# Side-chain edits in a nanobody against 3-oxoacyl-[acyl-carrier-protein] reductase

Target, 3-oxoacyl-[acyl-carrier-protein] reductase: MTSRGVALVTGAARGIGRTIARRLADDGYDIAINDPKSSLSELDNVTKEIGSKGRNVVRITADITEEVQVKEMIPFVVEKLGGLDVMVANAGICPLSPLVETSSELLDNAMAVNVRGTMLCYKYAAKQMIAQGRGGRIVGASSVAGKRPFLLGSAYVASKFAVRGLTQVAAMELGKHGITVNAYAPGFIKTEMLEDVERSMNMEPGAFVEASISTLAIPRLGETEDIAELVSFLVSKKAGYITGQTFSSDGGWL

Starting nanobody, numbered sequentially along the chain: EVQLVESGGGLVQPGGSLRLSCAASGFPSPIFVIIGWVRRAPGKGEELVARIIPRSGSTSYADSVKGRFTISADISKNTAYLQMNSLRVEDTAVYYCARWDIVSPEPPTVLGYWGQGTLVTVSS

Here is the predicted structure of the unmutated complex.
């Protein structure tokens, strides 16, 4: 099988990042997957799953908030898989607190993971791609929270707006190297957590899902596969004129 | 300060009608809202009588009130209504307006609010 290249996905132990890693493996990429050490067992499960598809796969425990660890992660990927063609900076957190109760530490942590971590992934992936001289694809993780506010979200919203700005600047600077830089912005993604909330409030099953989809043009919750489809296209050669954009995948949330 | 203010309670004979109102004020804009009426009769627990999702108009009722009670909402006035027809002695209760705001999509986060209650007494 001819490899389509090498993709690195951060935050890949679960959720959207895991589904992106699986989709890019199905697309024919050799895969590097990353999460912090605390997620090692989940990351090992993803490694086994991708390896069973016949793709080369490596796992890396690294904290994306630590510049040295991100800097060292890229050469490790190159050593094990032969290069870097796709960077998906997916790792992120969603801390929530009322504004008047939001500590500077909570804000700092949101900015460290969502903004600094994303910037470091962009920076060191770009340095490698420039050195390779064959272009590349960089994709970051914003959110509908990067385009509109919601309650309790001051730190999270600020961080996800910032990812959009970083994406735009990176696209402006890296386009001359054949590198595109985009981001995705998920809306409501399906989780089992809503059923637990419904039960705790003696609400009939599905009421909160129904309320959540009531303003969506596509009347269902999103799935992690919806995001992975977008990413699969954005990293393809056919997306070479698309850069600097943050794409909502949110069912037409109005 | 957020407020839910109920009105329209009182004394009524069996078979009569009342219309309860719940006016909401001071709420920040949530992502989505569910509004309902919860009643507490003497010596009994809480019963979700009716609820509405104002944006879609979707409603749900307890079996004990189906066909007799109708919930509605006027989004422009930020007000919900409970039309209670064919009232029975067992409908006697304090009726609380309840509001559930869905305030975050990730993770899904719901905040609940209750009014002070309005007494409905159904007696001969």
């Amino acid at each position: 099988m001819t490899s389509r290249g090498v993709a690195l996905v951060t935050g890949a132990a679960r959720g959207i990042g895991r589904t992106i890693a699986r989709r890019l493996a199905d697309d024919g990429y050799d895969i590097a997957i990353n999460d912090p050490k605390s997620s090692l067992s989940e990351l090992d499960n993803v490694t086994k799953e991708i390896g069973s598809k016949g793709r080369n796969v490596v796992r890396i425990t690294a904290d994306i908030t630590e510049e040295v660890q991100v800097k060292e992660m890229i050469p490790f990927v190159v050593e094990k898989l032969g290069g870097l063609d796709v960077m998906v900076a997916n790792a992120g957190i969603c801390p929530l607190s009322p504004l008047v109760e939001t500590s500077s530490e909570l804000l700092d942590n949101a900015m460290a993971v969502n903004v600094r971590g994303t910037m470091l992934c962009y920076k060191y992936a770009a340095k490698q791609m420039i050195a390779q001289g064959r272009g590349g694809r960089i994709v970051g993780a914003s959110s509908v929270a990067g385009k509109r506010p919601f309650l309790l979200g001051s730190a999270y919203v600020a961080s996800k707006f910032a990812v959009r700005g970083l994406t735009q600047v990176a696209a402006m600077e890296l386009g001359k190297h054949g590198i595109t830089v985009n981001a995705y912005a998920p809306g409501f993604i399906k989780t089992e957590m809503l059923e637990d909330v419904e039960r705790s409030m003696n609400m009939e099953p599905g009421a909160f899902v129904e309320a959540s989809i009531s303003t969506l043009a596509i009347p269902r919750l999103g799935e992690t596969e919806d995001i992975a489809e977008l990413v699969s296209f954005l990293v393809s050669k056919k997306a070479g004129y698309i850069t600097g954009q943050t794409f909502s995948s949110d069912g037409g949330w109005l | 300060e957020v407020q839910l203010v109920e009105s329209g309670g009182g004394l009524v004979q069996p078979g009569g009608s009342l219309r309860l109102s719940c006016a909401a004020s001071g709420f920040p804009s949530p992502i989505f809202v569910i509004i309902g009426w919860v009643r507490r009769a003497p010596g009994k627990g809480e019963e979700l009588v009716a609820r509405i999702i104002p944006r879609s108009g979707s409603t749900s009722y307890a079996d004990s009130v189906k066909g007799r009670f109708t919930i509605s909402a006027d989004i422009s006035k930020n007000t919900a209504y409970l039309q209670m027809n064919s009232l029975r002695v067992e409908d006697t209760a304090v009726y609380y307006c309840a509001r559930w705001d869905i305030v975050s999509p990730e993770p899904p986060t719901v905040l609940g609010y209750w009014g002070q209650g309005t007494l409905v007494t159904v007696s001969s």

All structures and binding outcomes described here are computed predictions, and none comes from an experiment.

## The CDR2 edge and neighboring loops

The I53Y variant is inferior by the score to the starting design, which remains the parent. The binder's Ile53, in CDR2, rests against Glu210 and Ala211 on a target helix, whereas the tyrosine variant cannot be placed reliably. An aromatic ring may be too large to fit so close to the helix.

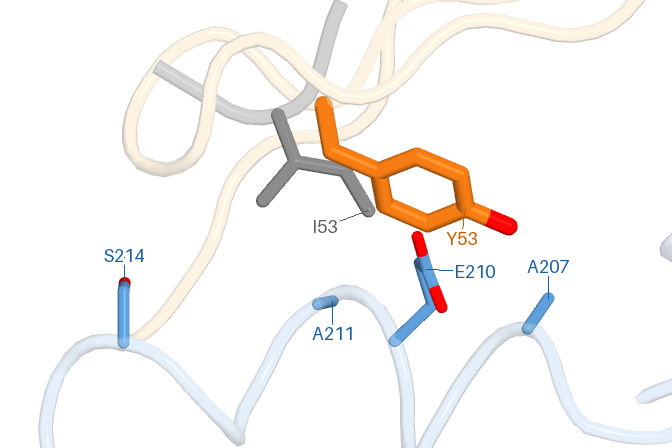
The I53Y edit beside target Ala207, Glu210, Ala211 and Ser214, with the old side chain gray, the new one orange and target residues blue. The close-ups each come from a single predicted structure, whose polar contacts are dashed; some don't hold up in repeat predictions, and the text doesn't count them.

Combining I34T, R55Y and W100Y gives a far inferior score. In the parent, Ile34 meets the target's Ala207, Phe208 and Ala211, Arg55 meets its Thr215, and Trp100 covers its Met201 and Met203. The variant has no dependable bound model. Less nonpolar surface at positions 34 and 100 is a plausible cause, but the three effects cannot be separated.

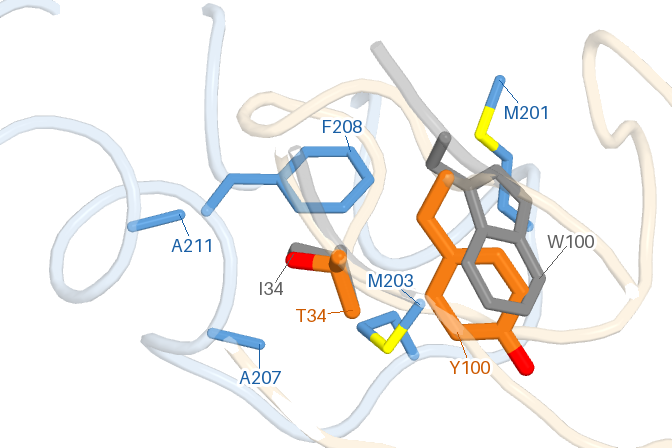
I34T and W100Y, overlaid on the parent's pose, with target Met201, Met203, Ala207, Phe208 and Ala211.

With P28W, I102F and S104L, the score is essentially unchanged, and the parent is retained. Trp28 touches the target's Leu151, as proline does. Leu104 lies against target Leu96, Phe150 and Tyr156, where serine makes little contact, while Phe102 keeps target Phe188 but loses Phe208. The binder's Pro105 also leaves target Trp253, and its Glu106 loses a hydrogen bond to target Ser143. Gains and losses may cancel.

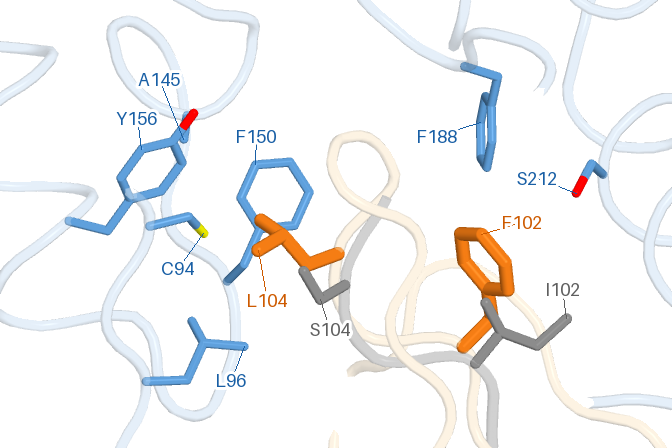
I102F and S104L among target Cys94, Leu96, Ala145, Phe150, Tyr156, Phe188 and Ser212.

V110I scores about level with the parent and is not kept. The longer CDR3 side chain stays on target Phe208 but exchanges Val197 and Met201 for Met203. Hydrogen bonds appear from the binder's Glu46 to target Asn202 and from its Trp100 to the target's Met201 backbone, while its Ile34 and Ile102 lose aromatic partners. The extra carbon seems merely to redistribute contacts.

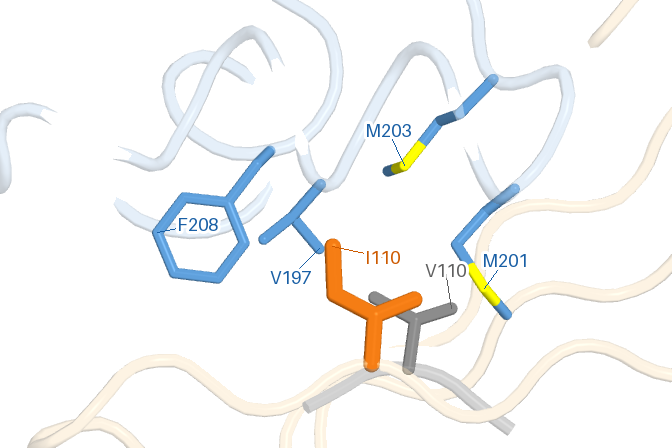
V110I with target Val197, Met201, Met203 and Phe208.

S58T is superior by the score, and this variant becomes the parent. Serine and threonine at this CDR2 position both hydrogen-bond to target Glu210, and threonine's branch may steady the hydroxyl. Farther away, the binder's Trp100 trades packing against target Met201 for a hydrogen bond to its backbone and contact with Asn202, and the binder's Pro108 reaches target Met193. Its Ile34 and Ile102 lose target Phe208 and Phe188, respectively, so the source of the gain is uncertain.

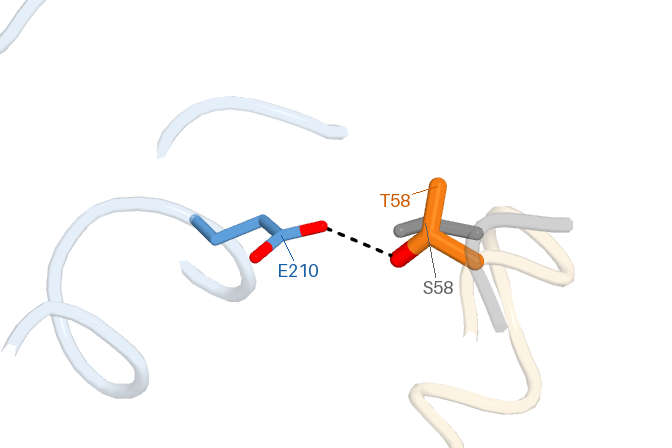
S58T next to target Glu210.

## CDR1 and CDR3 against the target's helices and loops

A variant carrying I34L, S56L and I102Y is far inferior by the score. The parent's Ile34 sits against target Ala207 and Ala211, its Ile102 meets target Phe208, and its Ser56 only grazes target Ser214. No trustworthy placement emerges after the edits. The shape of either isoleucine may matter, although no single edit can be blamed.

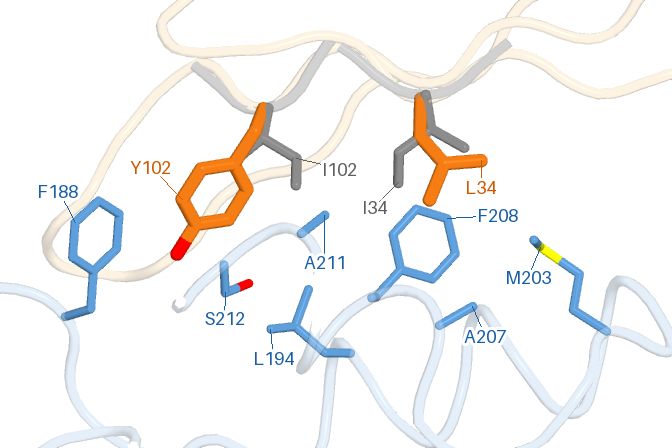
I34L and I102Y with target Phe188, Leu194, Met203, Ala207, Phe208, Ala211 and Ser212.

P30L yields an inferior score. Leucine at this CDR1 position engages the target's Leu151, which proline scarcely reaches. However, target Trp253 passes from the binder's Ile31 to its Phe32, Phe32 leaves target Ala211, and the binder's Trp100 leaves target Asn202. Proline's restraint on the loop may be worth more than the added nonpolar contact.

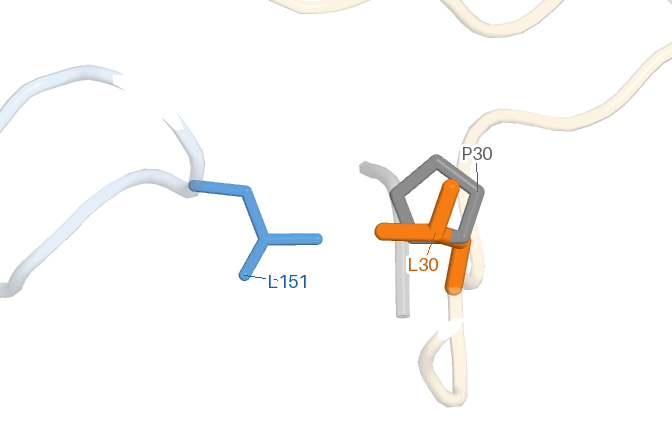
P30L beside target Leu151.

Together, W100E, P107V and G112V are inferior to the parent by the score. Glu100 lies along target Met201, Asn202 and Met203, hydrogen-bonding to the backbone of Asn202 where tryptophan bonds to that of Met201. Val107 preserves contact with target Cys94, and position 112 stays marginal. Despite some gains elsewhere, the binder's Pro108 loses target Met193 and its Val110 loses target Val197 and Met203. A charge between methionines may be unfavorable, though the variant does not isolate it.

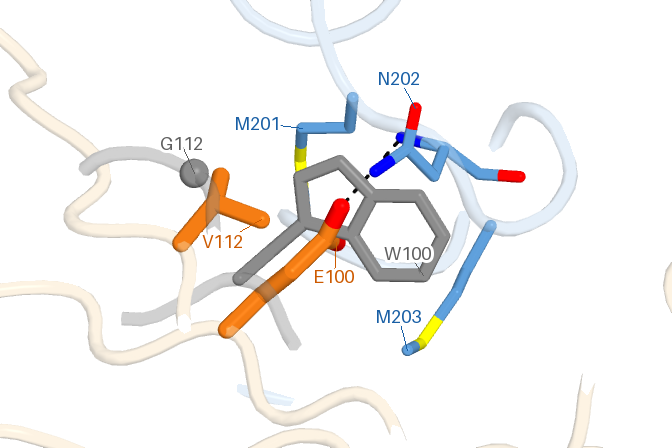
W100E and G112V with target Met201, Asn202 and Met203.

The score for I31W, T58H and V103I is far inferior. In the parent, Ile31 fits against target Phe150 and Trp253, Thr58 hydrogen-bonds to target Glu210, and Val103 touches target Leu151. Each edit enlarges a residue already in contact, so crowding is plausible, but the modelled complex is too uncertain to show it.

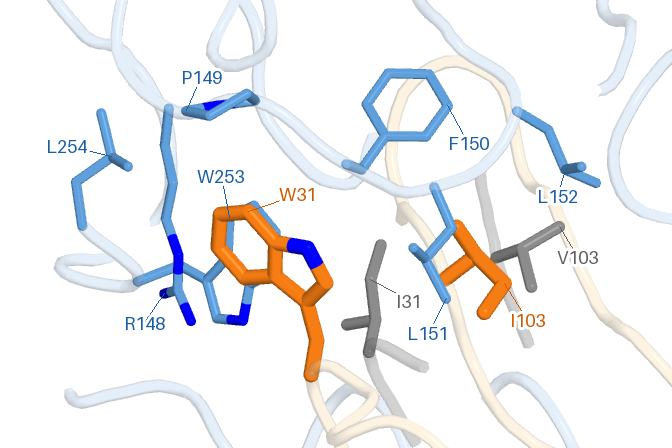
I31W and V103I with target Arg148, Pro149, Phe150, Leu151, Leu152, Trp253 and Leu254.

S29P is far inferior to this parent by the score. The binder's Ser29 only brushes target Leu151, yet the proline variant has no reliable docking position. The contacts do not explain this. Proline restricts the backbone and may impose a CDR1 shape that this parent accommodates poorly.

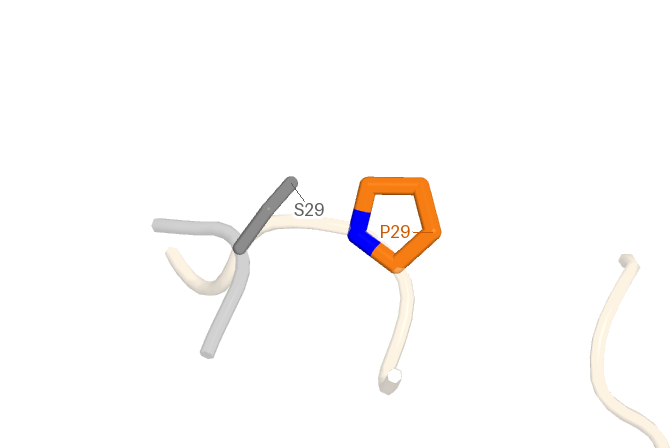
S29P overlaid on the parent's pose, with no target residue near enough to draw.

By the score, P30F is inferior. Phenylalanine makes fuller contact with target Leu151 than proline does, but the binder's Val103 loses its own contact with that leucine. Both larger residues tried at position 30 thus reach Leu151 at a cost elsewhere, consistent with a structural role for Pro30.

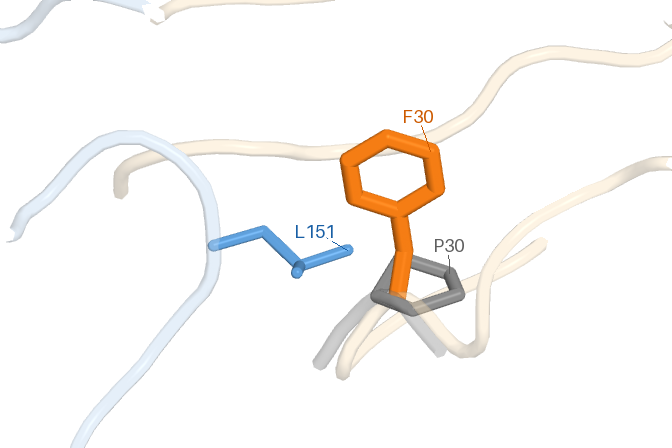
P30F beside target Leu151.

The L111F edit gives an inferior score. The parent's Leu111, in CDR3, lies at the fringe of target Leu152 and Met201. Phenylalanine settles against Leu152, and the binder's Val103 again parts from target Leu151. Added bulk beside this target loop seems to displace a more useful contact.

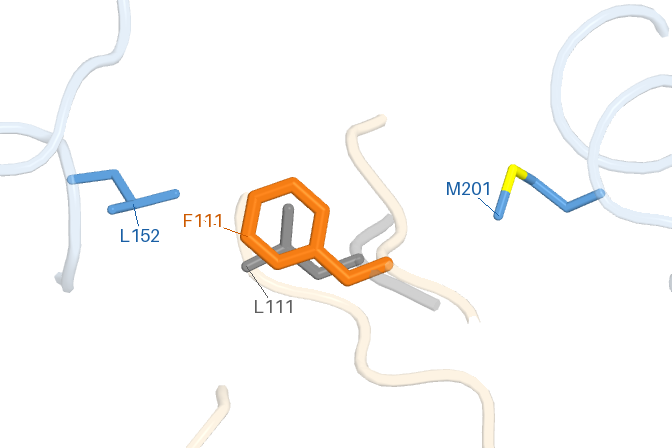
L111F with target Leu152 and Met201.

## The nonpolar face and its rim

Introducing S29Y, F32M and I102W makes the design far inferior by the score. The parent's Phe32 spans target Phe188, Ala211, Ser212 and Thr215, its Ile102 meets target Phe208, and its Ser29 is peripheral. The variant cannot be positioned with confidence. Tryptophan may overfill the space at position 102, but the accompanying edits could also be responsible.

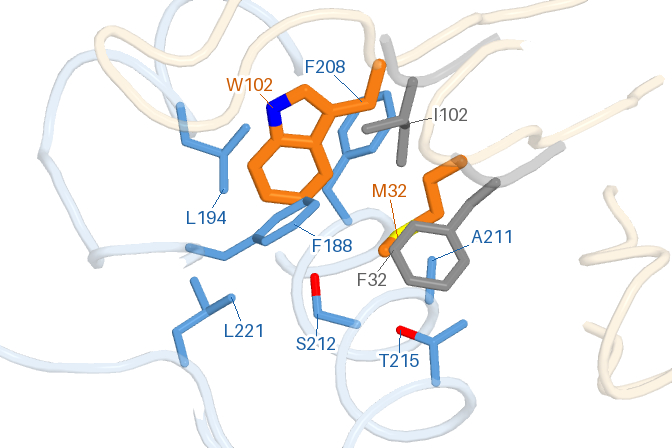
F32M and I102W with target Phe188, Leu194, Phe208, Ala211, Ser212, Thr215 and Leu221.

V103A alone produces a far inferior score. It removes the methyl groups with which this CDR3 valine meets target Leu151, and no credible bound arrangement remains. Alongside P30F and L111F, which both lose that contact, the result suggests that Val103 is an important anchor.

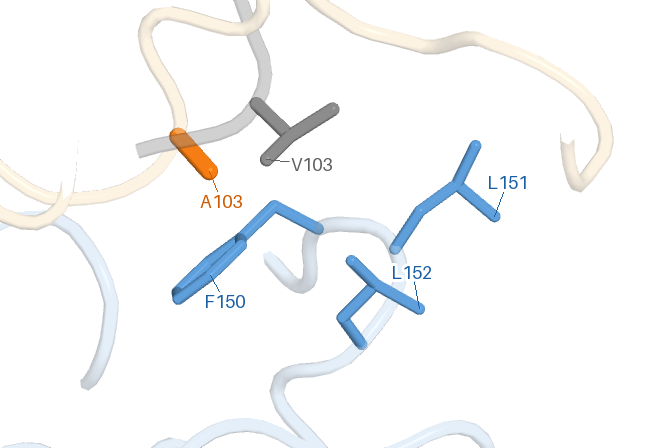
V103A with target Phe150, Leu151 and Leu152.

The combination of I31L, W100Y and L111P is far inferior by the score. It reshapes the residue facing target Phe150 and Trp253, removes the indole that hydrogen-bonds to the target's Met201 backbone, and puts proline at a lightly contacting CDR3 position. The new contacts cannot be modelled reliably. Both variants containing W100Y fare badly, but neither tests it alone.

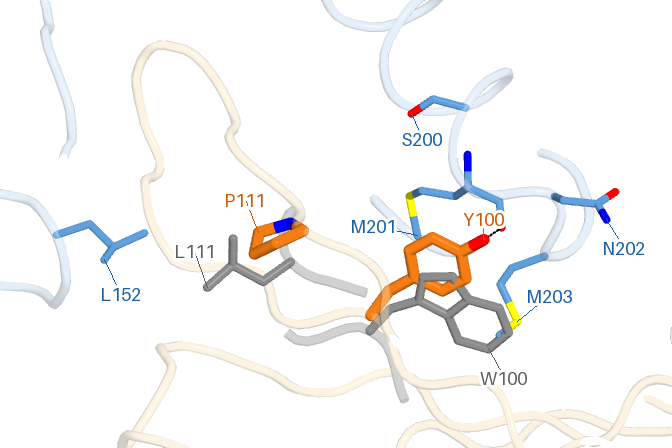
W100Y and L111P with target Leu152, Ser200, Met201, Asn202 and Met203.

F32A, T109V and V110A together are superior by the score, and all three pass into the parent. Ala32 keeps only target Ala211, giving up Phe188, Ser212 and Thr215. Ala110 keeps target Phe208, giving up Val197, Met201 and Met203. Val109 meets target Leu96 as threonine does, with a methyl in place of the hydroxyl, which should suit a nonpolar partner. The binder's Ile34 gains target Met203, and its Arg55 now touches target Ser214 and hydrogen-bonds to that residue's backbone, while its Trp100 loses target Asn202. Smaller side chains may let the binder settle differently, but the credit belongs to the set.

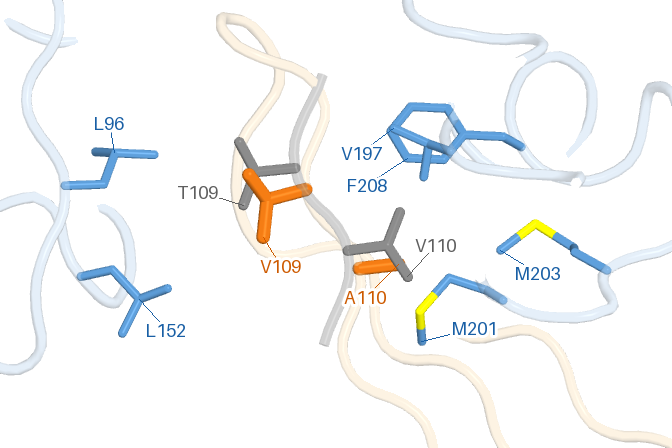
V110A and T109V with target Leu96, Leu152, Val197, Met201, Met203 and Phe208.

On this new parent, S29P is superior by the score and is kept. Proline, like serine, hardly reaches target Leu151, so direct contact does not account for the gain. The same edit is strongly unfavorable before F32A, T109V and V110A are present. One possibility is that a stiffer CDR1 helps only once the nearby bulk of the binder's Phe32 is gone.

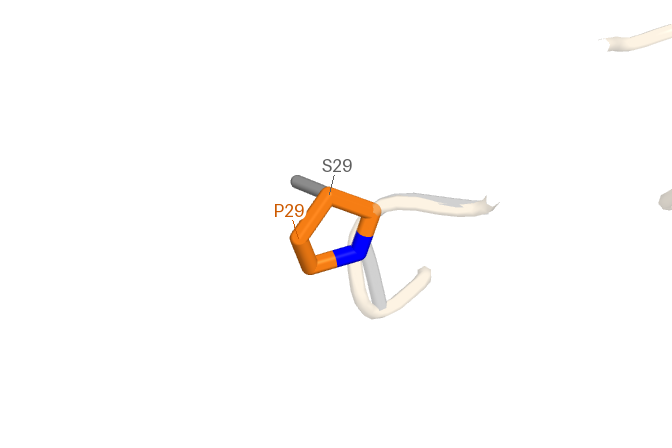
S29P, with no target residue near enough to draw.

## The interface as a whole

The best design carries S29P, F32A, S58T, T109V and V110A. It is far superior to the start by the score, and its interface is predicted with confidence.

Its sequence: EVQLVESGGGLVQPGGSLRLSCAASGFPPPIAVIIGWVRRAPGKGEELVARIIPRSGTTSYADSVKGRFTISADISKNTAYLQMNSLRVEDTAVYYCARWDIVSPEPPVALGYWGQGTLVTVSS

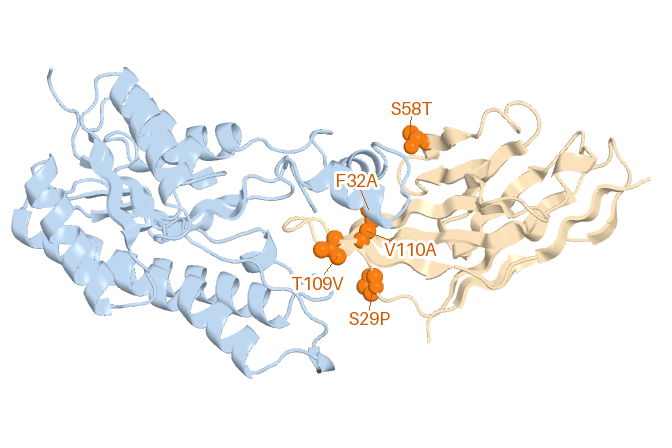
The final complex, with the target pale blue, the binder pale orange and side chains that differ from the start as orange spheres.

The predictions favor a largely nonpolar binder surface built from moderately sized side chains. The binder's Ile31 and Pro105 meet the target's aromatic Phe150, Phe188 and Trp253, while its Ile34, Ile53 and Ile102 surround target Ala211. Its Val103, against target Leu151 and Leu152, has the clearest support from a single edit. Further along CDR3, Pro107 and Val109 cover target Leu96, and Pro108 lies against target Met193, Leu194 and Val197. Alanines at 32 and 110 are favored in combination with Val109, and Pro29 helps only in that setting.

Polar contacts cluster around CDR2. The binder's Arg51 forms salt bridges with target Glu204 and Glu210, and its Thr58 and Ser60 hydrogen-bond to Glu210 and Glu204, respectively, suggesting a preference for a positive charge and small hydroxyl groups there. The binder's Trp100 combines methionine packing with a hydrogen bond to the target backbone, and every variant replacing it is inferior, though all carry other edits.

The predictions disfavor tyrosine at binder position 53, larger residues in place of Pro30, phenylalanine at 111 and trimming Val103. They favor preserving the existing fit over adding bulk for new contacts, and judging a backbone edit such as proline in the context of the residues around it.